# Designing a minibinder against a DUF45 domain-containing protein

This site on a DUF45 domain-containing protein from Desulfarculaceae posed a problem of mixed chemistry. One helix displayed hydrophobic side chains among polar and acidic ones, while the nearby strands and loops combined aromatic rings with many arginines. A binder had to cover the nonpolar surface without stripping water from charges it could not pair.

Target sequence: MANAGCFTEGHLNLVSDALFVAEESVCDFYRLSGSAWANYRFELRTLADLSPREVTDRALAQVVRLRQPAHQRRLRARDFYRICLQDHNLLNLVERQEAKGIFLPLLIYVLTHELVHVVRFYQFQHLFDAFEGQRETEEKRVHSLTSEMLGKLKMPKMDQVIDLYQEHGYAL

Starting minibinder, 79 residues: MNLSGLLAIIVEPPADGSGLDQDDLARLRVRVRLFFVDSDEWEEAEMDQEEFFEGLKGLNFIEARRFQRIFQREARRLA

Predicted complex (target, then binder):
Amino acid sequence: MANAGCFTEGHLNLVSDALFVAEESVCDFYRLSGSAWANYRFELRTLADLSPREVTDRALAQVVRLRQPAHQRRLRARDFYRICLQDHNLLNLVERQEAKGIFLPLLIYVLTHELVHVVRFYQFQHLFDAFEGQRETEEKRVHSLTSEMLGKLKMPKMDQVIDLYQEHGYAL
Amino acid sequence: MNLSGLLAIIVEPPADGSGLDQDDLARLRVRVRLFFVDSDEWEEAEMDQEEFFEGLKGLNFIEARRFQRIFQREARRLA
Repeated sequence: MANAGCFTEGHLNLVSDALFVAEESVCDFYRLSGSAWANYRFELRTLADLSPREVTDRALAQVVRLRQPAHQRRLRARDFYRICLQDHNLLNLVERQEAKGIFLPLLIYVLTHELVHVVRFYQFQHLFDAFEGQRETEEKRVHSLTSEMLGKLKMPKMDQVIDLYQEHGYAL
Repeated sequence: MNLSGLLAIIVEPPADGSGLDQDDLARLRVRVRLFFVDSDEWEEAEMDQEEFFEGLKGLNFIEARRFQRIFQREARRLA
């Protein structure tokens, strides 16, 4: 039984595939070994596992910073990030495009985009709390990096997904 | 061990320094990093492949498959 707007098992299989490709793309770009990648701590949640505060109608995914509760003196050293995938918005976007085969490349793009954010949050600790103007500039930079990483893949429909992001600003 | 809260793994060769072949994958060491919300504690532990894959059974589908694939990739690199 599926909740309304939530990914099915078939969708979750594709999310898993997309995450693997996204992690490989980011590691290759930043030249990270497996042990180095372990320092970029994150978890992925889909709509069925999101709290109400983690759900939005304004993005395809968002990143929430999680802190070690109660012992706040170690917050930055122990922070990790949750990528909150917005199943309902992704499914609606795919339906509106009426294009077959864009779901997997869209997932790869979205997850790579959020992982680039996570890497940059670890490298430049001020970015998560940046002011609105700096945040807008960072989104443009992350989009540019994501497009560069994924433009090198010879995956069908990836160019269409990249163009879609440029035209509509999804997941900003 | 229960791997709920798993955030990261590092795959390491056997402690005795012996070479690996395909049958030696069970001797790989996995260092795991966990965060336990209820106790506000971070934990790091080491285990072998069998303990690790048994622990993955307690995770949701996406997280279990993620770490299984990371292990498989790192095992191939070490072999």

All structures and effects on binding described here came from structure prediction, not from laboratory experiments. Each candidate was made from the running best and compared with it, beginning with the starting design. Substitutions always refer to the binder.

## 1. V37P

The loop substitution V37P was predicted to impair binding severely. Neither valine nor proline held a steady contact with the target, but elsewhere binder I10 left target A38, and binder E63 lost its salt bridge to target R45. Proline restricts the backbone and may have shifted how this candidate sat on the site. The starting design remained the running best.

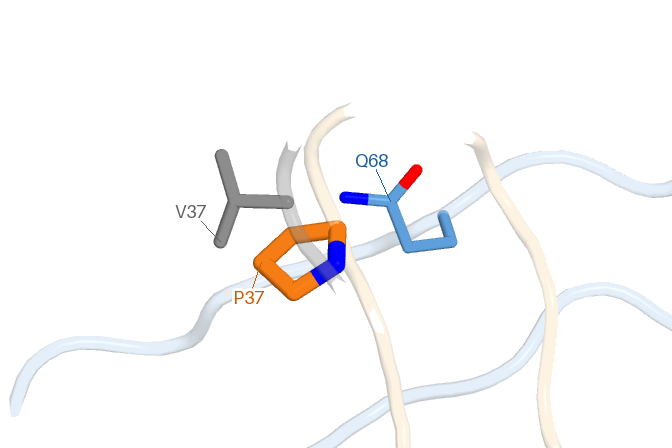
V37P near target Q68, with the old side chain in gray, the new one in orange and target residues in blue. Dashes in these pictures mark polar contacts in a single prediction; only those that persist from model to model count as bonds in the text.

## 2. I10L/R33E/D40E

With I10L/R33E/D40E, predicted binding was greatly reduced, and the candidate was dropped. In the running best, I10 on the binder's first strand lay against target A38. R33 on its second strand hydrogen-bonded to target N39, and its loop residue D40 made a backbone hydrogen bond to target Q68.

Reversing the charge at position 33 might have relieved repulsion from nearby target R41. However, the candidate could not be placed reliably on the target, and the three effects could not be separated.

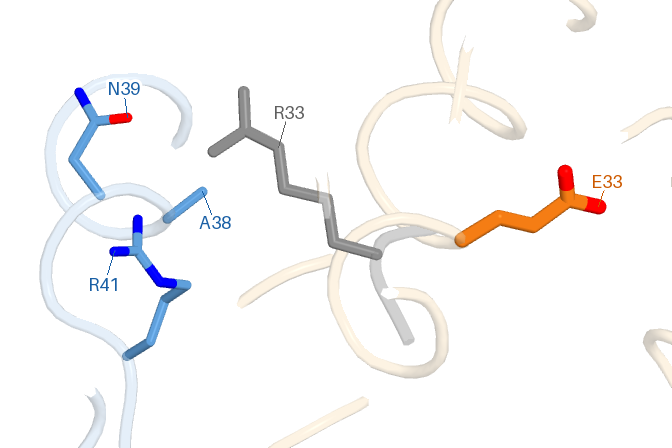
R33E beside target A38, N39 and R41, with the candidate superimposed on the earlier design's pose.

## 3. F35L/W42H/R66Y

F35L/W42H/R66Y was predicted to be strongly deleterious and was not kept. Binder F35 and W42 had both rested against target F80, with W42 also meeting target R41 and R78. R66, on the binder's second helix, had lain along target L19, E23 and F42 and formed a salt bridge with E23.

No dependable binding mode emerged. Smaller side chains at 35 and 42 offered less surface, and tyrosine lacked arginine's charge, so either kind of loss could have contributed.

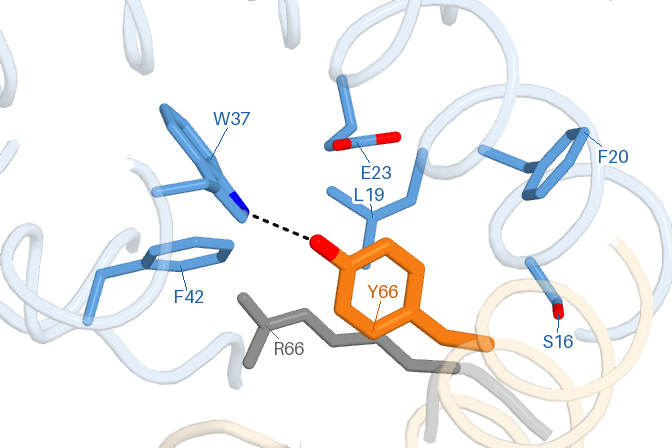
R66Y among target L19, F20, E23 and F42.

## 4. A8Y/R65K/R66P

Predicted binding was sharply reduced by A8Y/R65K/R66P, which was set aside. Binder A8 had contacted target A38, while binder R65 had hydrogen-bonded to target N13 and leaned on S16.

The candidate's position on the target was uncertain. Proline at 66 was a plausible culprit, since it removed the charge that paired with target E23 and tends to break helices, but the bulkier residue at 8 and the shorter one at 65 may also have mattered.

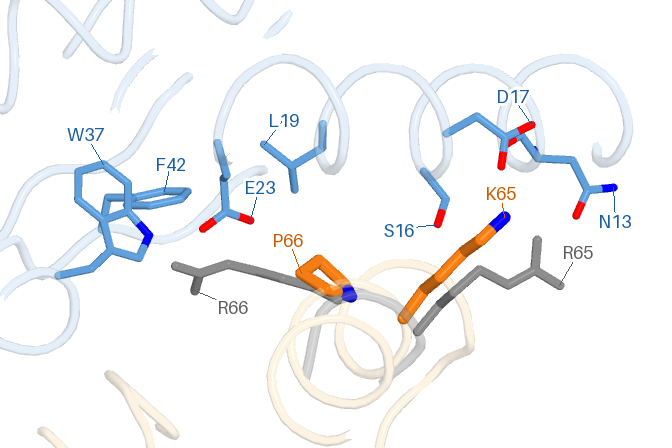
R66P and R65K near target N13, S16, E23 and F42, overlaid on the earlier design's pose.

## 5. D40Y/R69G/I70R

The combination D40Y/R69G/I70R was predicted to impair binding greatly and was discarded. Binder R69 had hydrogen-bonded to the side chain and backbone of target S16, paired with D17 and covered F20. Its neighbor I70 had only grazed target E23.

The prediction did not settle on a clear complex. Glycine removed the whole side chain at 69 and may have loosened the helix, although its effect was entangled with those of a new charge at 70 and a large ring in the loop at 40.

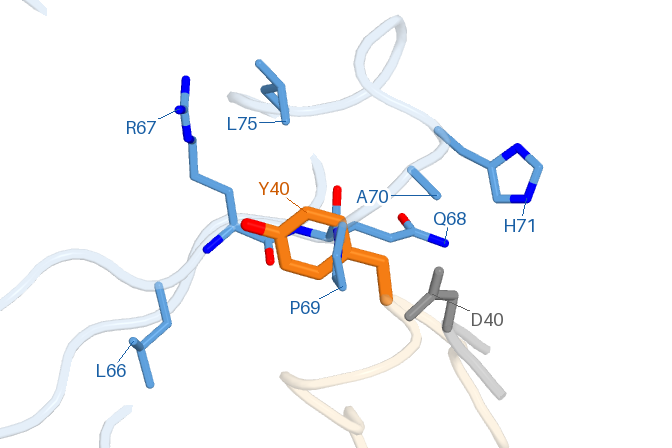
D40Y beside target Q68, P69 and H71, with the candidate laid onto the earlier design's pose.

## 6. R33L/R65H/R73L

R33L/R65H/R73L left predicted binding far lower, so the running best stood. Binder R33 and R65 had donated hydrogen bonds to target N39 and N13, respectively, whereas binder R73 had only just reached target E24.

The new contacts could not be established. Removing three arginines cost both hydrogen-bond donors and positive charge, which may have made the binder's second helix a poorer match for the acidic target helix.

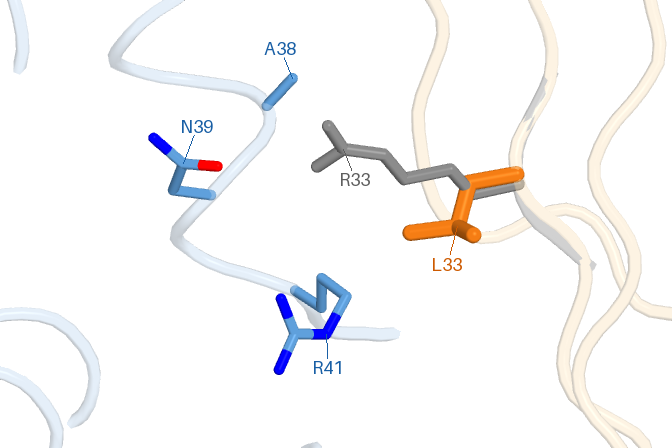
R33L near target A38, N39 and R41, shown in the earlier design's pose.

## 7. R66W

On its own, R66W was predicted to be highly deleterious, and it was rejected. Arginine had offered both a flexible hydrocarbon stem for target L19 and F42 and a charged tip for target E23. Tryptophan supplied nonpolar surface as a rigid, uncharged ring, and the binder no longer had a well-defined placement. This suggested that hydrophobic bulk could not replace arginine here.

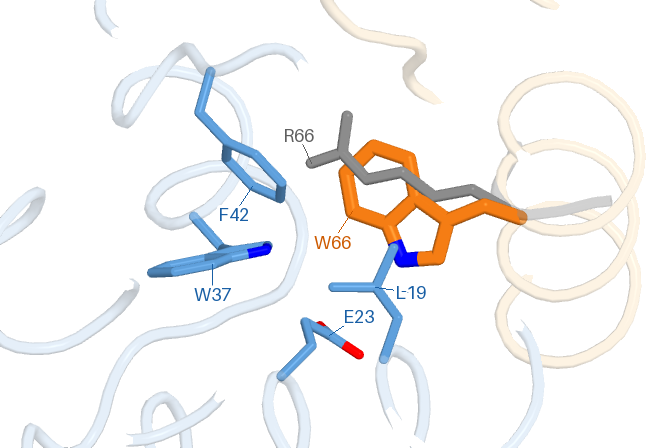
R66W among target L19, E23, W37 and F42.

## 8. F61A/I62F/E63K

For F61A/I62F/E63K, predicted binding was severely reduced, and none of the substitutions was retained. At the start of the binder's second helix, F61 had covered target L12 and N13, and I62 had nestled among target L12, V15 and S16. Binder E63 had bonded to the backbone of target L44 and paired with R45.

No trustworthy arrangement was found. Possible causes included lost surface at 61, crowding at 62 and a lysine facing the like charge of target R45.

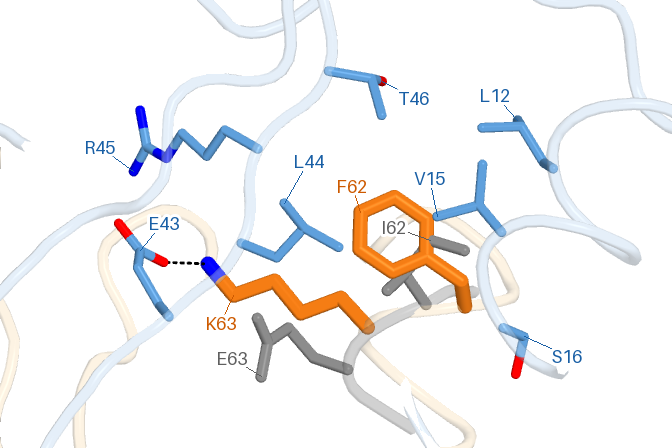
I62F and E63K beside target L12, V15, L44 and R45.

## 9. R65L

The single substitution R65L was predicted to impair binding heavily and was not adopted. Leucine suits a helix, but its side chain could not replace arginine's hydrogen bond to target N13. The candidate lacked a convincing position on the target, consistent with a need for a polar partner beside target N13 and S16.

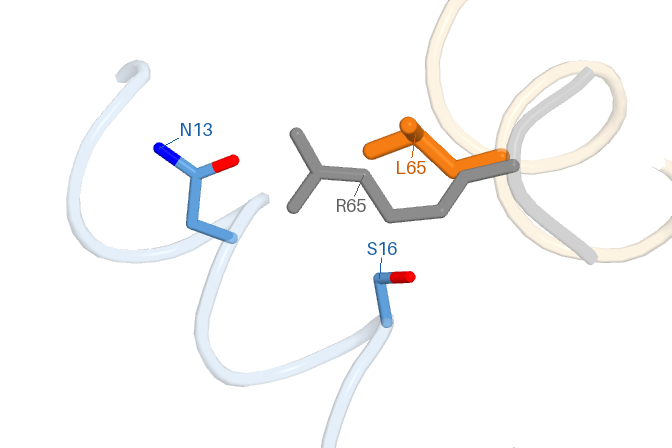
R65L next to target N13 and S16.

## 10. R66K

R66K greatly reduced predicted binding, so arginine stayed. Lysine preserved the positive charge available to target E23, yet the complex became uncertain. Charge alone therefore seemed insufficient. Arginine's longer reach and flat guanidinium group may have been needed to engage target E23 while the side chain lay against target F42.

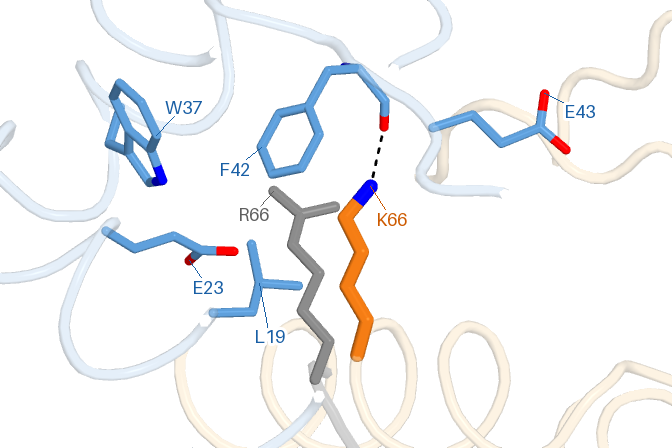
R66K with target L19, E23, F42 and E43.

## 11. R33S/R65E/R69W

The candidate R33S/R65E/R69W was predicted to be very deleterious and went no further. All three binder arginines had made hydrogen bonds, to target N39, N13 and S16 in turn, and R69 had also paired with target D17.

Their replacements could not be located with confidence at the interface. Glutamate at 65 brought negative charge toward target D17 just as the countercharge at 69 was removed, a plausible but unisolated cause.

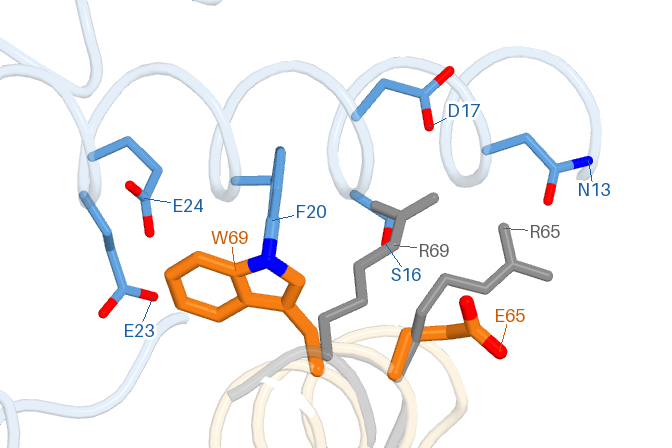
R69W and R65E facing target N13, S16, D17 and F20.

## 12. L7I/W42Y/F61E

Predicted binding was much reduced with L7I/W42Y/F61E, and the starting design was again retained. Binder L7 and W42 had shared target F80, while binder F61 had shielded target L12 on the helical side of the site.

No clear docking geometry remained. Replacing the ring at 61 with a carboxylate was the harshest chemical change, though the altered shapes at 7 and 42 could also have hurt.

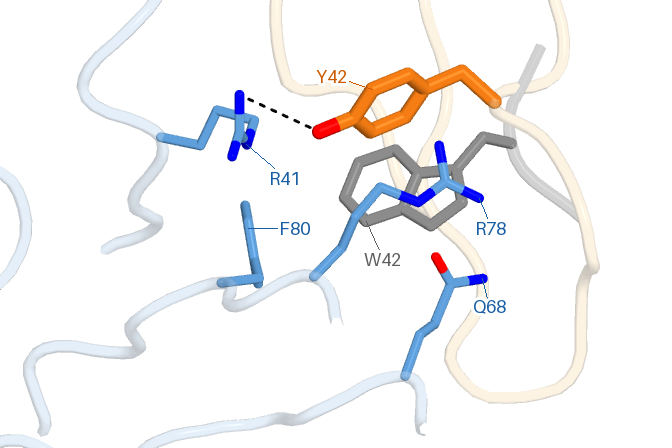
W42Y among target R41, Q68, R78 and F80.

## 13. V37P/E63M/R69H

V37P/E63M/R69H was predicted to improve binding and became the running best. Binder M63 exchanged glutamate's polar bonds to target L44 and R45 for packing against target E43 and L44. Binder H69 kept contact with target F20 but gave up the bonds to S16 and D17. Binder P37 had no persistent partner.

Elsewhere, binder F35 reached target L66, binder D40 gained a backbone hydrogen bond to target R74, and binder E41 paired with target R73. Binder A8 and I10 left target A38, and binder R66 left target L19.

Methionine's flexible, nonpolar chain may have suited the target strand, but no substitution could be credited individually. Because V37P alone had been strongly deleterious in prediction, its companions apparently either outweighed or altered its effect.

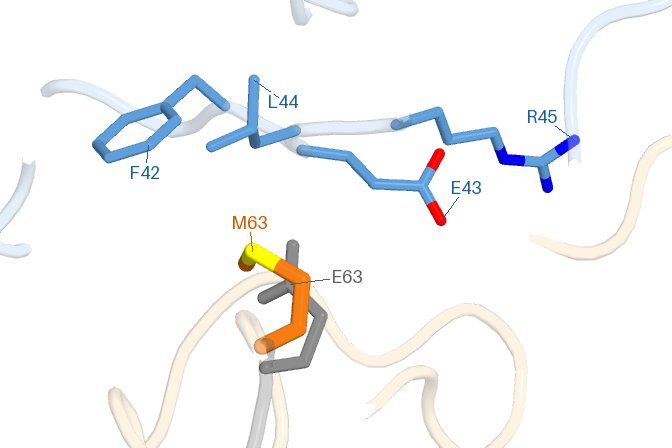
E63M alongside target F42, E43, L44 and R45.

## 14. F35Q/E41D/F61P

F35Q/E41D/F61P was predicted to impair binding severely and was not carried forward. Binder F35 had contacted target L66, Q68 and F80, whereas glutamine merely brushed Q68. Shortening binder E41 to aspartate removed its salt bridge to target R73 and its backbone hydrogen bond to Q68, leaving faint contact with target R74 and R78.

Binder P61 lost phenylalanine's hold on target L12 and N13, and binder D40 lost its bond to target R74. Contacts thus thinned on both sides of the site.

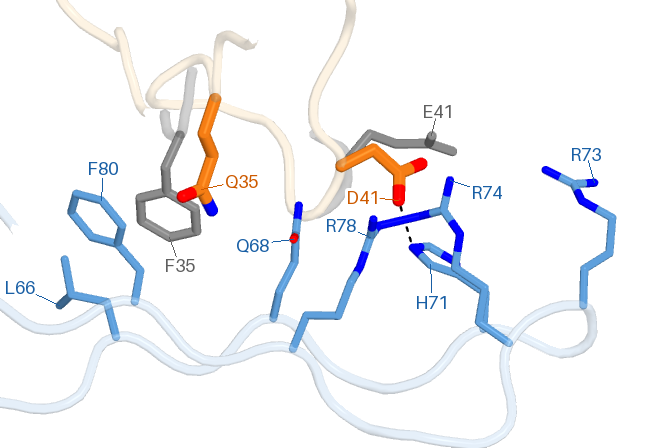
E41D and F35Q near target L66, Q68, R73, R74 and F80.

## 15. F61E

By itself, F61E drastically reduced predicted binding, and phenylalanine was kept. The ring had lain over target L12 and N13, and with glutamate the binder had no reliable placement. Together with the alanine and proline candidates, this pointed to a need for a large nonpolar side chain at 61. Repulsion from target E9 might have added to glutamate's cost.

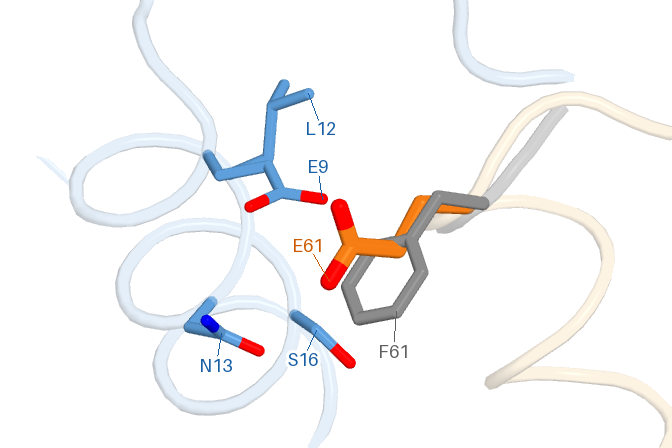
F61E near target E9, L12 and N13, superimposed on the earlier design's pose.

## 16. R65E

R65E was predicted to be deleterious and was left out. In the running best, binder R65 hydrogen-bonded to target S16 and formed a salt bridge with D17. Glutamate only skimmed target S16, and the separate pairing of binder E41 with target R73 also disappeared. As with leucine earlier, the loss of a hydrogen-bond donor probably mattered, here alongside an unfavorable charge near target D17.

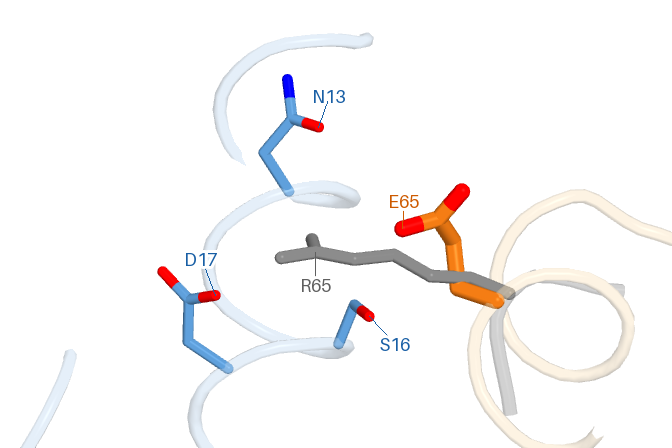
R65E opposite target N13, S16 and D17.

## 17. L3F/I9P/H69R

With L3F/I9P/H69R, predicted binding was reduced, and the running best stayed in place. Arginine at 69 regained its bonds to target D17 and the S16 backbone while still touching F20. Binder I62 gained contact with target S16, but binder R65 lost target D17 and binder F35 lost target L66.

Binder position 3 made no lasting contact in either form, and P9 lost isoleucine's marginal contact with target A38. Proline may have disturbed the first strand, or the two arginines may have competed for target D17, so this did not establish that histidine was preferable at 69.

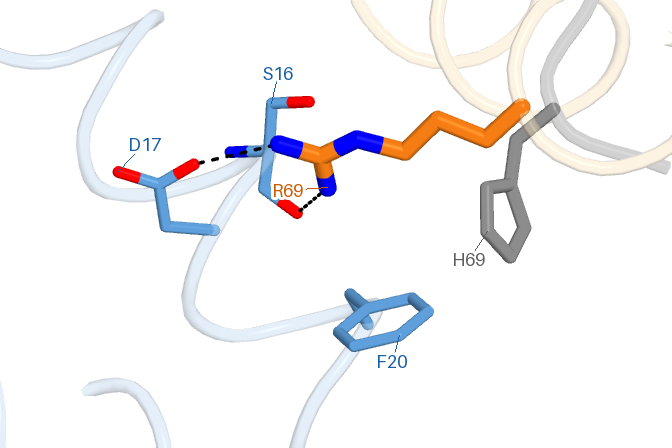
H69R beside target S16, D17 and F20.

## 18. E44V

E44V was predicted to be beneficial and was carried forward. Neither side chain at this position on the binder's third strand engaged the target steadily. Elsewhere, binder A8 and I10 returned to target A38, binder F35 traded target L66 for R41, and binder L7 lost contact with target R41. Binder R33 also no longer lay close to the like charge of target R41.

Direct contacts at 44 did not explain the gain. Valine favors strands and may have steadied the binder's sheet.

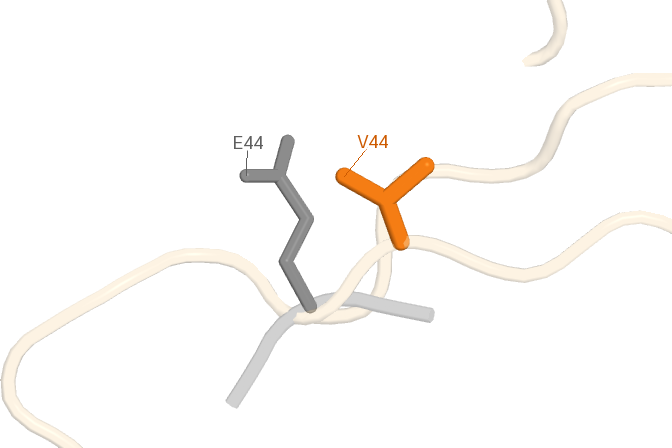
E44V with the old binder laid onto the new pose and no target residue close enough to be drawn.

## The best design and what the target favored

The overall best design carried V37P/E44V/E63M/R69H, and its predicted binding was greatly improved over the start, with a confidently modelled interface.

Final sequence: MNLSGLLAIIVEPPADGSGLDQDDLARLRVRVRLFFPDSDEWEVAEMDQEEFFEGLKGLNFIMARRFQHIFQREARRLA

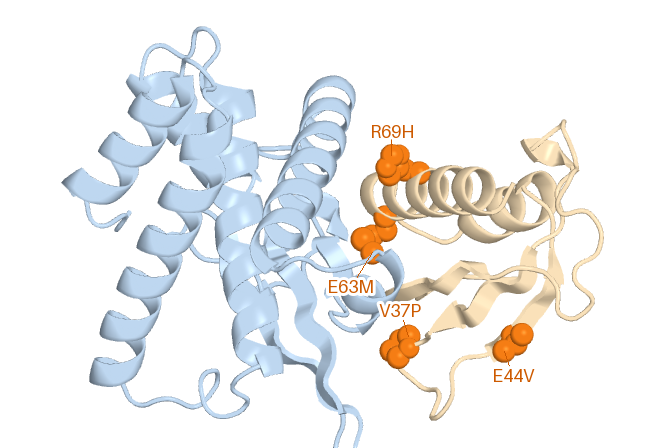
The whole final complex, with the target in pale blue, the binder in pale orange and side chains that differ from the start as orange spheres.

On the binder's sheet and loops, the predictions favored nonpolar cover with a polar rim. Binder L7 and P37 met target F80, binder A8 and I10 met target A38, and binder F35 lay against target R41 and R78. Binder P37 also made a backbone hydrogen bond to target Q68, and acidic binder D40 engaged target H71 and R74. Most of these positions were varied only in combinations, so their individual needs remained uncertain. Valine was preferred to glutamate at 44, while proline at 37 was accepted only alongside M63 and H69.

The clearest preferences lay on the binder's second helix: a large hydrophobic side chain at 61 over target L12, arginine at 65 for target N13 and S16, and arginine at 66 for target E23 and F42. With less direct evidence, the predictions also favored isoleucine at 62 against target L12 and V15, methionine at 63 against target E43 and L44, and a residue at 69 able to cover target F20. They argued against acids at 61 or 65, leucine at 65, probably proline within this helix, and every replacement tried for binder R66, even lysine.